Biochemist: The target is the biotin-binding subunit of carboxyl transferase from Fervidicoccus fontis: MVVVTSKVPGKIVDILVKDGDEVKKNQVLLKIESMKMIIETRSPKDGKVEKIFVSKGDFVQKDKPLLEIS

The starting antibody Fv is: VH: EVKLEESGGGLVQPGGSMKLSCAASGFSFSEVVMDWVRQSPEKGLEWVAEIDKKEENYATNYAESVKGRFTISRDDSRSVVYLQMNNLKPEDTGIYYCTGNPPMYWGQGTTLTVSS VL: DIVLTQSPASLAVSLGQRATISCRASESLDEGGFIFLNWFQQKAGQPPKFLIYAGDVLHSGVPARFSGSGSGTDFSLIIHPVEEDDTAVYFCQQWVKIPYTFGGGTKLEIK

Predicted structure:
Amino acid sequence: MVVVTSKVPGKIVDILVKDGDEVKKNQVLLKIESMKMIIETRSPKDGKVEKIFVSKGDFVQKDKPLLEIS
Amino acid sequence: EVKLEESGGGLVQPGGSMKLSCAASGFSFSEVVMDWVRQSPEKGLEWVAEIDKKEENYATNYAESVKGRFTISRDDSRSVVYLQMNNLKPEDTGIYYCTGNPPMYWGQGTTLTVSS
Amino acid sequence: DIVLTQSPASLAVSLGQRATISCRASESLDEGGFIFLNWFQQKAGQPPKFLIYAGDVLHSGVPARFSGSGSGTDFSLIIHPVEEDDTAVYFCQQWVKIPYTFGGGTKLEIK
């Protein structure tokens, strides 16, 4: 079980996975717009999306939990 | 997988014009800001121009040295960014890179030589 | 315009040792909780390659031996341990305000 957190403050602009999805290491899970830069949040491992804590349009601070991978 | 491919460079006389193109793939082009950056031995890396997304009304910004002579534009349906360069000067000589997502993505560059 | 001053202009480092490259900005690069400083690597005959954003965040696919530090006006790129593949010129870049500007570069050689 790995909790994926934001590395930058920003706005969630896209979520590319759903609860229960199978994911591969380095697969893009969601995108954060930090200032003008679009930051891709990638899976740290192969696994399954257990829970997504955020929604498109949410503002997140650095280190905010985004989702869990098992 | 991100790919930016510049074209349109070459040799041109002072006062001439040239239009550069940059074809993009492997990312969501319409969601990112696009820029042109040039490089020369004498001046190093220089930011040239920027064009924002549709949501920002395609707002543009230019380096002072090119303002009024260069025009950046984009075509989101074709995933292409352009740089129209008019009244070219020897100091515009360099390698022109298309960049995106300030500036996480870089192309291979296209060379412009302005010389009589 | 924000001037970025890199030092040293060049350095030679033994394989496996630490390389430290400095970038000093004429104005603070911190704004709104974000550090608008990037680092790039450029090998001969190639375009710049994106390494680090936000002062200290590694771009995807960049080896963990690269790291960034600093805030405000003083920043460092650290490579430890240095490998032969690290021979390149390294640039810092600010994008806090227009015109965006780059450092003059630091050439790293492995001796």

Structural biologist: Every structure and change in binding discussed here is computed, and none is measured.

Biochemist: Numbering sequentially along each chain, what does heavy P102T do? That CDR-H3 proline rests against target Lys36.

Structural biologist: The modelled interaction gets stronger, and this candidate becomes the parent sequence. Thr102 only grazes target Lys36 and Met37, so contacts don't explain the gain. Replacing proline may let the loop settle differently.

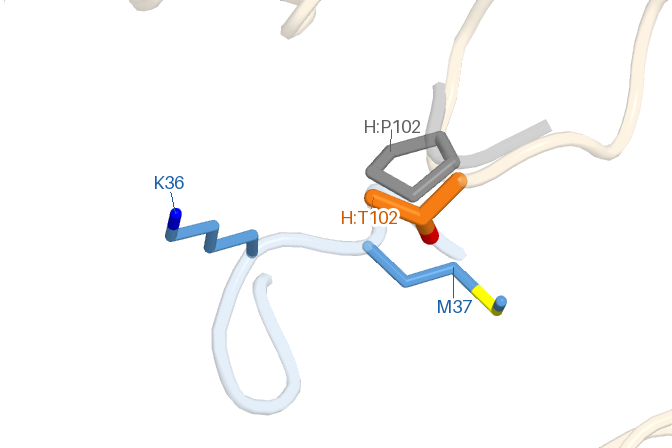
Heavy P102T beside target Lys36 and Met37, with the old side chain gray, the new one orange and target residues blue. Each close-up shows one of several predicted models, with close polar atoms joined by dashes; some don't hold up in repeat predictions, and the text doesn't count them.

Biochemist: What about heavy K53G with light Y53N? The lysine forms a salt bridge with target Glu33, and the framework tyrosine lies against target Met37 and Ile39.

Structural biologist: That candidate is predicted to bind far more weakly. No reliable pose emerges. Losing both a charge pair and aromatic packing is a plausible cause, but their effects can't be separated.

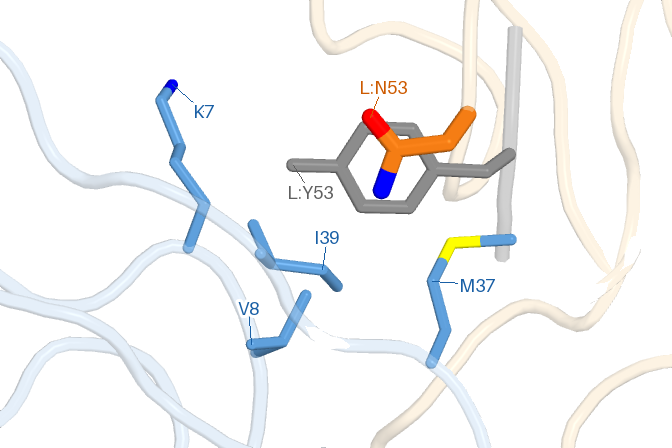
Light Y53N with target Lys7, Val8, Met37 and Ile39.

Biochemist: And heavy E50L/T102D? Glu50 pairs with target Lys36, while Thr102 brushes that lysine and Met37.

Structural biologist: The modelled interaction gets much weaker, so the parent sequence stays. The pose is too uncertain to assign contacts, though an aspartate may be costly to bury near the target's methionine.

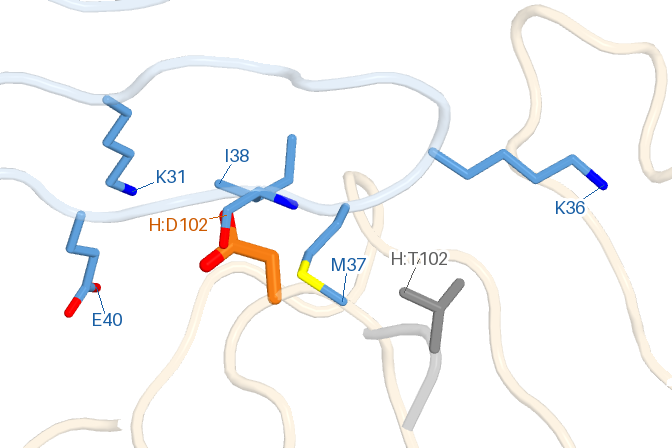
Heavy T102D, overlaid on the parent sequence's pose, with target Lys31, Lys36, Met37, Ile38 and Glu40.

Biochemist: Light Y53F removes just the hydroxyl from the ring against target Met37 and Ile39. What happens?

Structural biologist: Predicted binding weakens, and tyrosine stays. Phenylalanine touches the same two residues, so the hydroxyl seems to contribute something these contacts don't reveal.

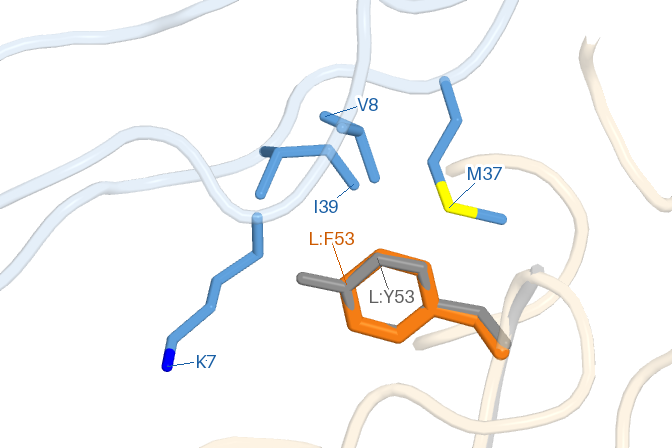
Light Y53F near target Lys7, Val8, Met37 and Ile39.

Biochemist: How does light G33E/W95H fare? Gly33 in CDR-L1 hardly reaches target Pro9, and Trp95 in CDR-L3 sits against target Met35 and Met37.

Structural biologist: It is predicted to bind more tightly, and both swaps join the parent sequence. Light Glu33 meets Pro9 and hydrogen-bonds to target Gln61. His95 keeps both methionine contacts and adds a hydrogen bond to the Met35 backbone. Light Phe34 gains target Pro9 and Phe59, and light Ala54 gains Met35, while heavy Val33 and Met104 lose their packing. The added hydrogen bonds may help, but neither swap can take sole credit.

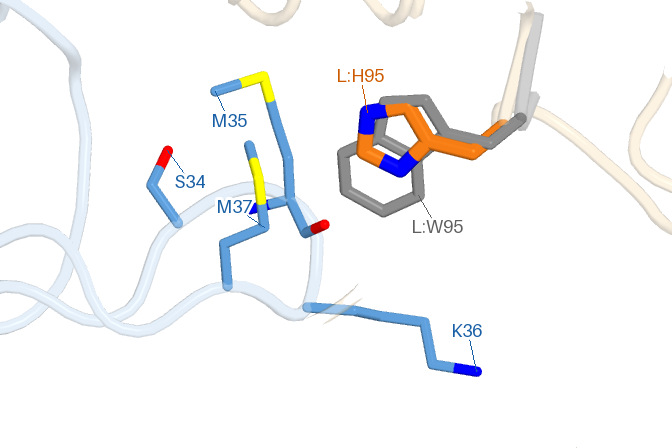
Light W95H with target Ser34, Met35, Lys36 and Met37.

Biochemist: Light Phe34 now touches target Pro9, Met35 and Phe59. What does F34M do?

Structural biologist: The modelled interaction is about the same, and the swap isn't kept. Methionine holds Pro9 and Met35 but misses Phe59, and light Glu33 loses its bond to target Gln61. Apparently another hydrophobic side chain can serve here.

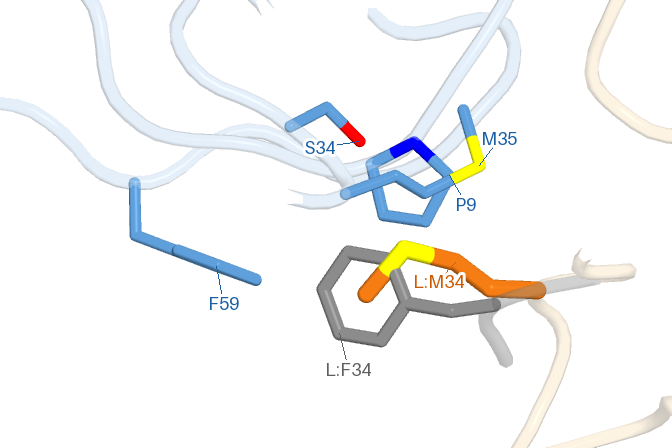
Light F34M among target Pro9, Ser34, Met35 and Phe59.

Biochemist: Consider light Y53E/S60D. Tyr53 now covers target Val8, Met37 and Ile39, while Ser60 just skims target Arg42.

Structural biologist: This candidate is predicted to bind much more weakly. Asp60 makes a salt bridge with Arg42, and Glu53 still meets Met37 and Ile39 but loses Val8. Putting a charge on that hydrophobic patch probably costs more than the bridge returns.

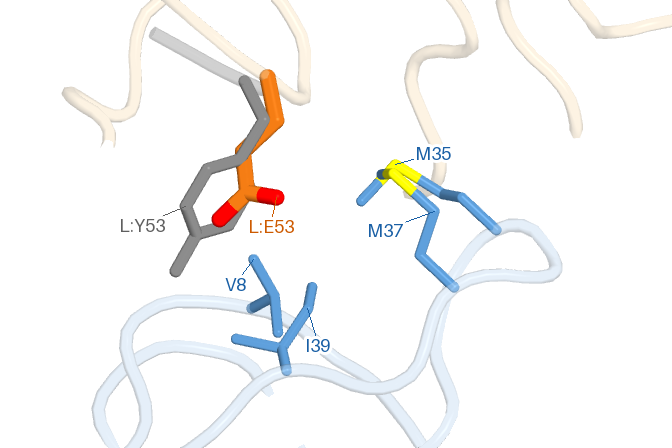
Light Y53E with target Val8, Met35, Met37 and Ile39.

Biochemist: What about heavy S28Y, where the CDR-H1 serine lightly touches target Lys31?

Structural biologist: Predicted binding is essentially unchanged, so serine stays. The tyrosine finds no lasting contact, although heavy Glu31 now leans on target Ile38. This position seems peripheral.

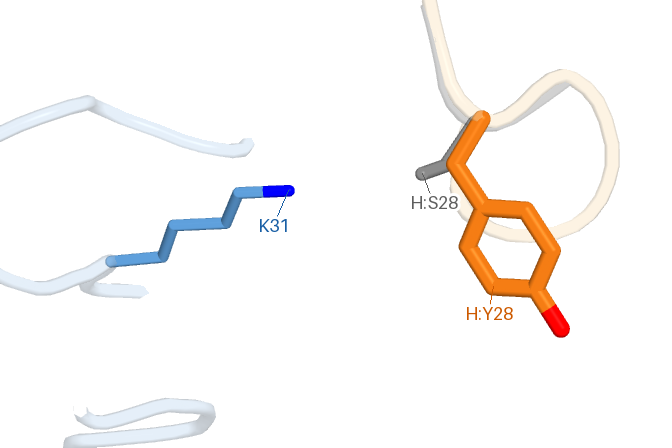
Heavy S28Y and target Lys31.

Biochemist: Heavy Glu50 has a salt bridge to target Lys36, and light Tyr100 hydrogen-bonds to the same lysine. What follows from heavy E50Q with light Y100R?

Structural biologist: The modelled interaction holds roughly level, and the parent sequence stands. Neither new residue keeps a steady target contact. The links from light Glu33 to target Gln61 and light Asp56 to target Lys62 also go, while light Phe50 gains target Met37. Those polar contacts appear dispensable, or the new packing may compensate.

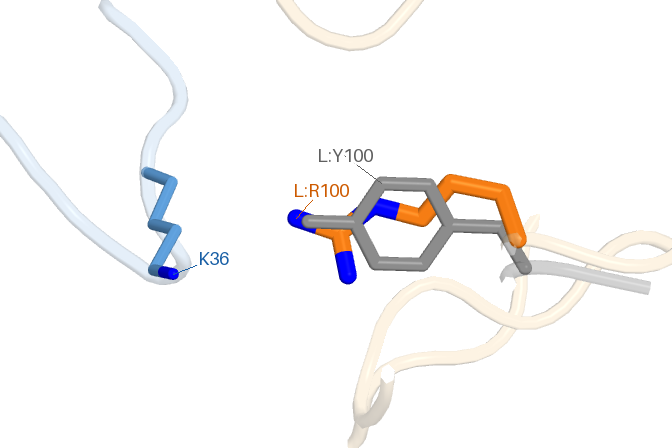
Light Y100R and target Lys36.

Biochemist: And light I35T/H95Y? Ile35 grazes target Met35, while His95 bonds to that residue's backbone and touches both target methionines.

Structural biologist: The pair is predicted to bind more weakly. Thr35 has no stable contact, Tyr95 retains only Met37, and light Ala54 also leaves Met35. Heavy Met104 and light Phe50 gain Met37, but that probably fails to offset the looser hold on Met35.

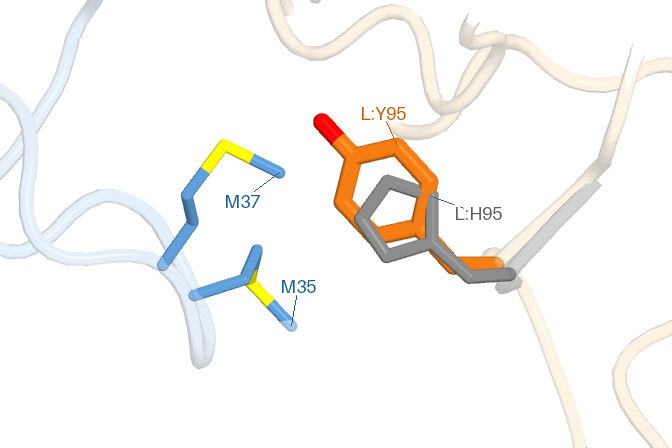
Light H95Y beside target Met35 and Met37.

Biochemist: Light I35T/Y53S changes that same isoleucine along with the ring over target Val8, Met37 and Ile39. How does it compare?

Structural biologist: The modelled interaction gets far weaker. Thr35 again lacks a steady partner, and Ser53 scarcely reaches Met37 and Ile39. Light Ala54 loses target Met35, while heavy Val33 and Asp52 pick up target Lys36 and heavy Met104 picks up Met37. Losing the ring is the likely problem, given the other Tyr53 swaps, though it isn't isolated here.

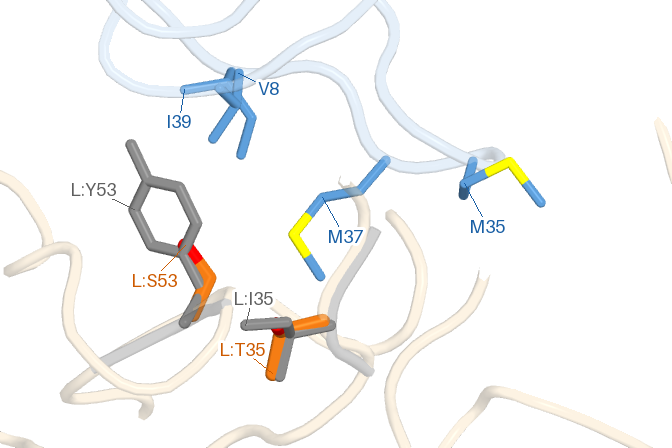
Light I35T/Y53S with target Val8, Met35, Met37 and Ile39.

Biochemist: What of heavy E50W with light D56E? The original acids pair with target Lys36 and Lys62, respectively.

Structural biologist: Weaker binding is predicted, and neither swap is kept. Glu56 preserves its salt bridge, whereas Trp50 only brushes Lys36. Since the glutamine candidate tolerates losing the Lys36 bridge, a bulky hydrophobic group at this polar site may be the trouble.

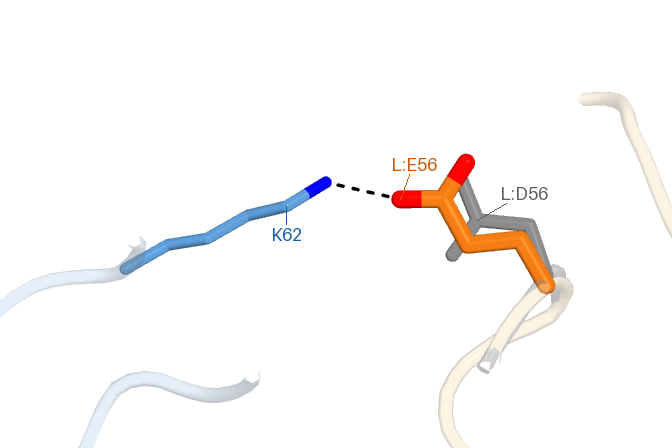
Light D56E and target Lys62.

Biochemist: Heavy Asn101 in CDR-H3 nestles against target Met37 and Ile38 and hydrogen-bonds to the Ile38 backbone. What does N101M do?

Structural biologist: It makes the modelled interaction much weaker. Methionine loses the hydrogen bond and makes only glancing contact with target Lys36, Met37 and Ile38. Light-chain contacts with target Phe59, Gln61 and Lys62 disappear too. The compact amide probably anchors the loop to the target strand and helps position the whole Fv.

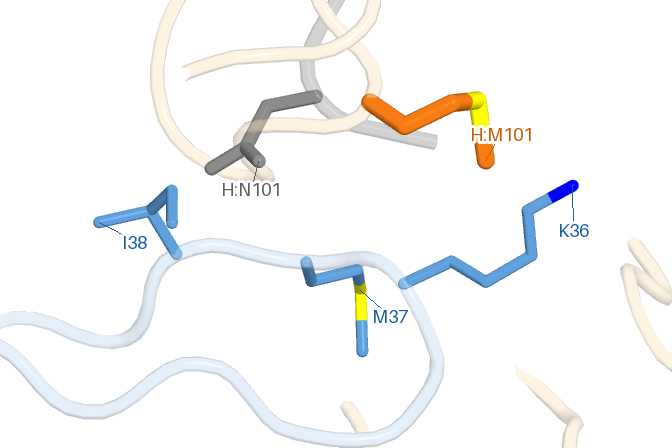
Heavy N101M with target Lys36, Met37 and Ile38.

Biochemist: How about light F34M/S60A? Phe34 meets target Pro9, Met35 and Phe59, and Ser60 skims target Arg42.

Structural biologist: Predicted binding hardly moves, so the parent sequence remains. Met34 keeps Pro9 and Met35, and Ala60 still skims Arg42. The light chain's links to target Gln61 and Lys62 drop out, again suggesting that they contribute little.

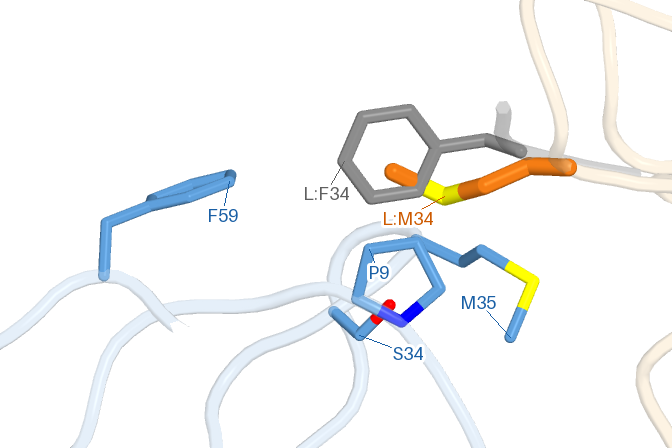
Light F34M beside target Pro9, Ser34, Met35 and Phe59.

Biochemist: And heavy P103L with light D30T? Neither original residue has a consistent contact with the target.

Structural biologist: This candidate is predicted to bind more tightly, and both swaps are carried forward. Neither new residue steadily touches the target, but heavy Met104 regains target Met37. An indirect effect on loop shape is plausible, though direct contacts don't explain the gain or say which swap matters.

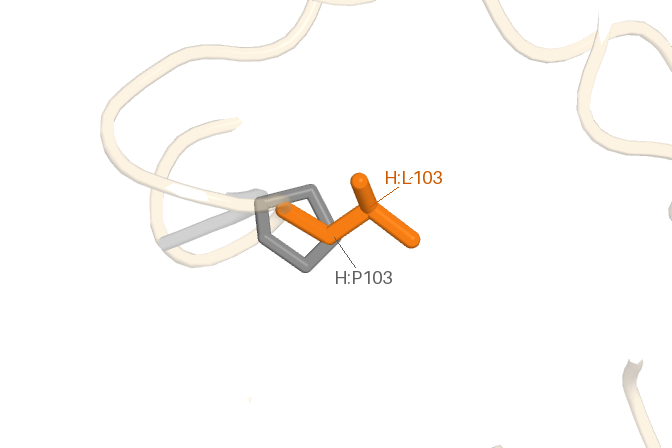
Heavy P103L, with no target residue near enough to be drawn.

Biochemist: Which sequence comes out best overall?

Structural biologist: The one carrying heavy P102T/P103L and light D30T/G33E/W95H: VH: EVKLEESGGGLVQPGGSMKLSCAASGFSFSEVVMDWVRQSPEKGLEWVAEIDKKEENYATNYAESVKGRFTISRDDSRSVVYLQMNNLKPEDTGIYYCTGNTLMYWGQGTTLTVSS VL: DIVLTQSPASLAVSLGQRATISCRASESLTEGEFIFLNWFQQKAGQPPKFLIYAGDVLHSGVPARFSGSGSGTDFSLIIHPVEEDDTAVYFCQQHVKIPYTFGGGTKLEIK

It is predicted to bind far more tightly than the start, with a confidently modelled interface. Heavy Thr102 now hydrogen-bonds to the backbone of target Lys36. Light Glu33 and His95 still touch target Pro9 and Met35, respectively, but without their earlier hydrogen bonds.

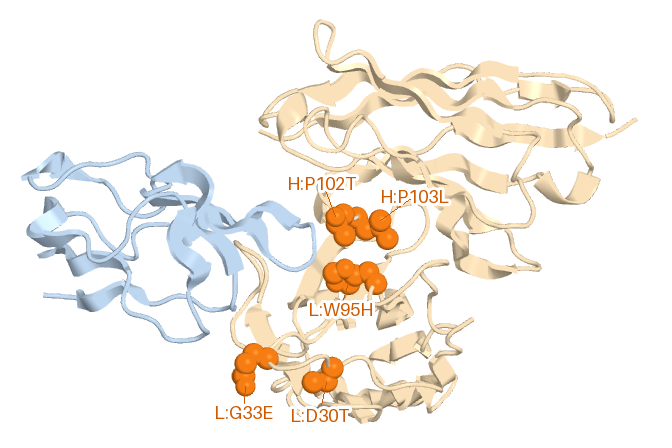
The whole final complex, with the target pale blue, the binder pale orange and side chains that differ from the start as orange spheres.

Biochemist: So what does this target want from a binder?

Structural biologist: The predictions favor covering its hydrophobic residues while hydrogen-bonding to its backbone. The clearest preferences are tyrosine at light 53, over target Val8, Met37 and Ile39, and asparagine at heavy 101, against the backbone of target Ile38. Around target Met35, they favor phenylalanine or methionine at light 34, and light His95 together with light Glu33. Threonine beats proline at heavy 102, and heavy Leu103 with light Thr30 is favored as a pair.

Heavy Glu31, Glu50 and Lys53 supply salt bridges to target Lys31, Lys36 and Glu33, though the Lys36 bridge seems negotiable. Candidates with leucine or tryptophan at heavy 50, or tyrosine at light 95, fare worse, always alongside another swap. Above all, the predictions argue against giving up light Tyr53 or heavy Asn101, and new salt bridges elsewhere don't make up for losing that ring.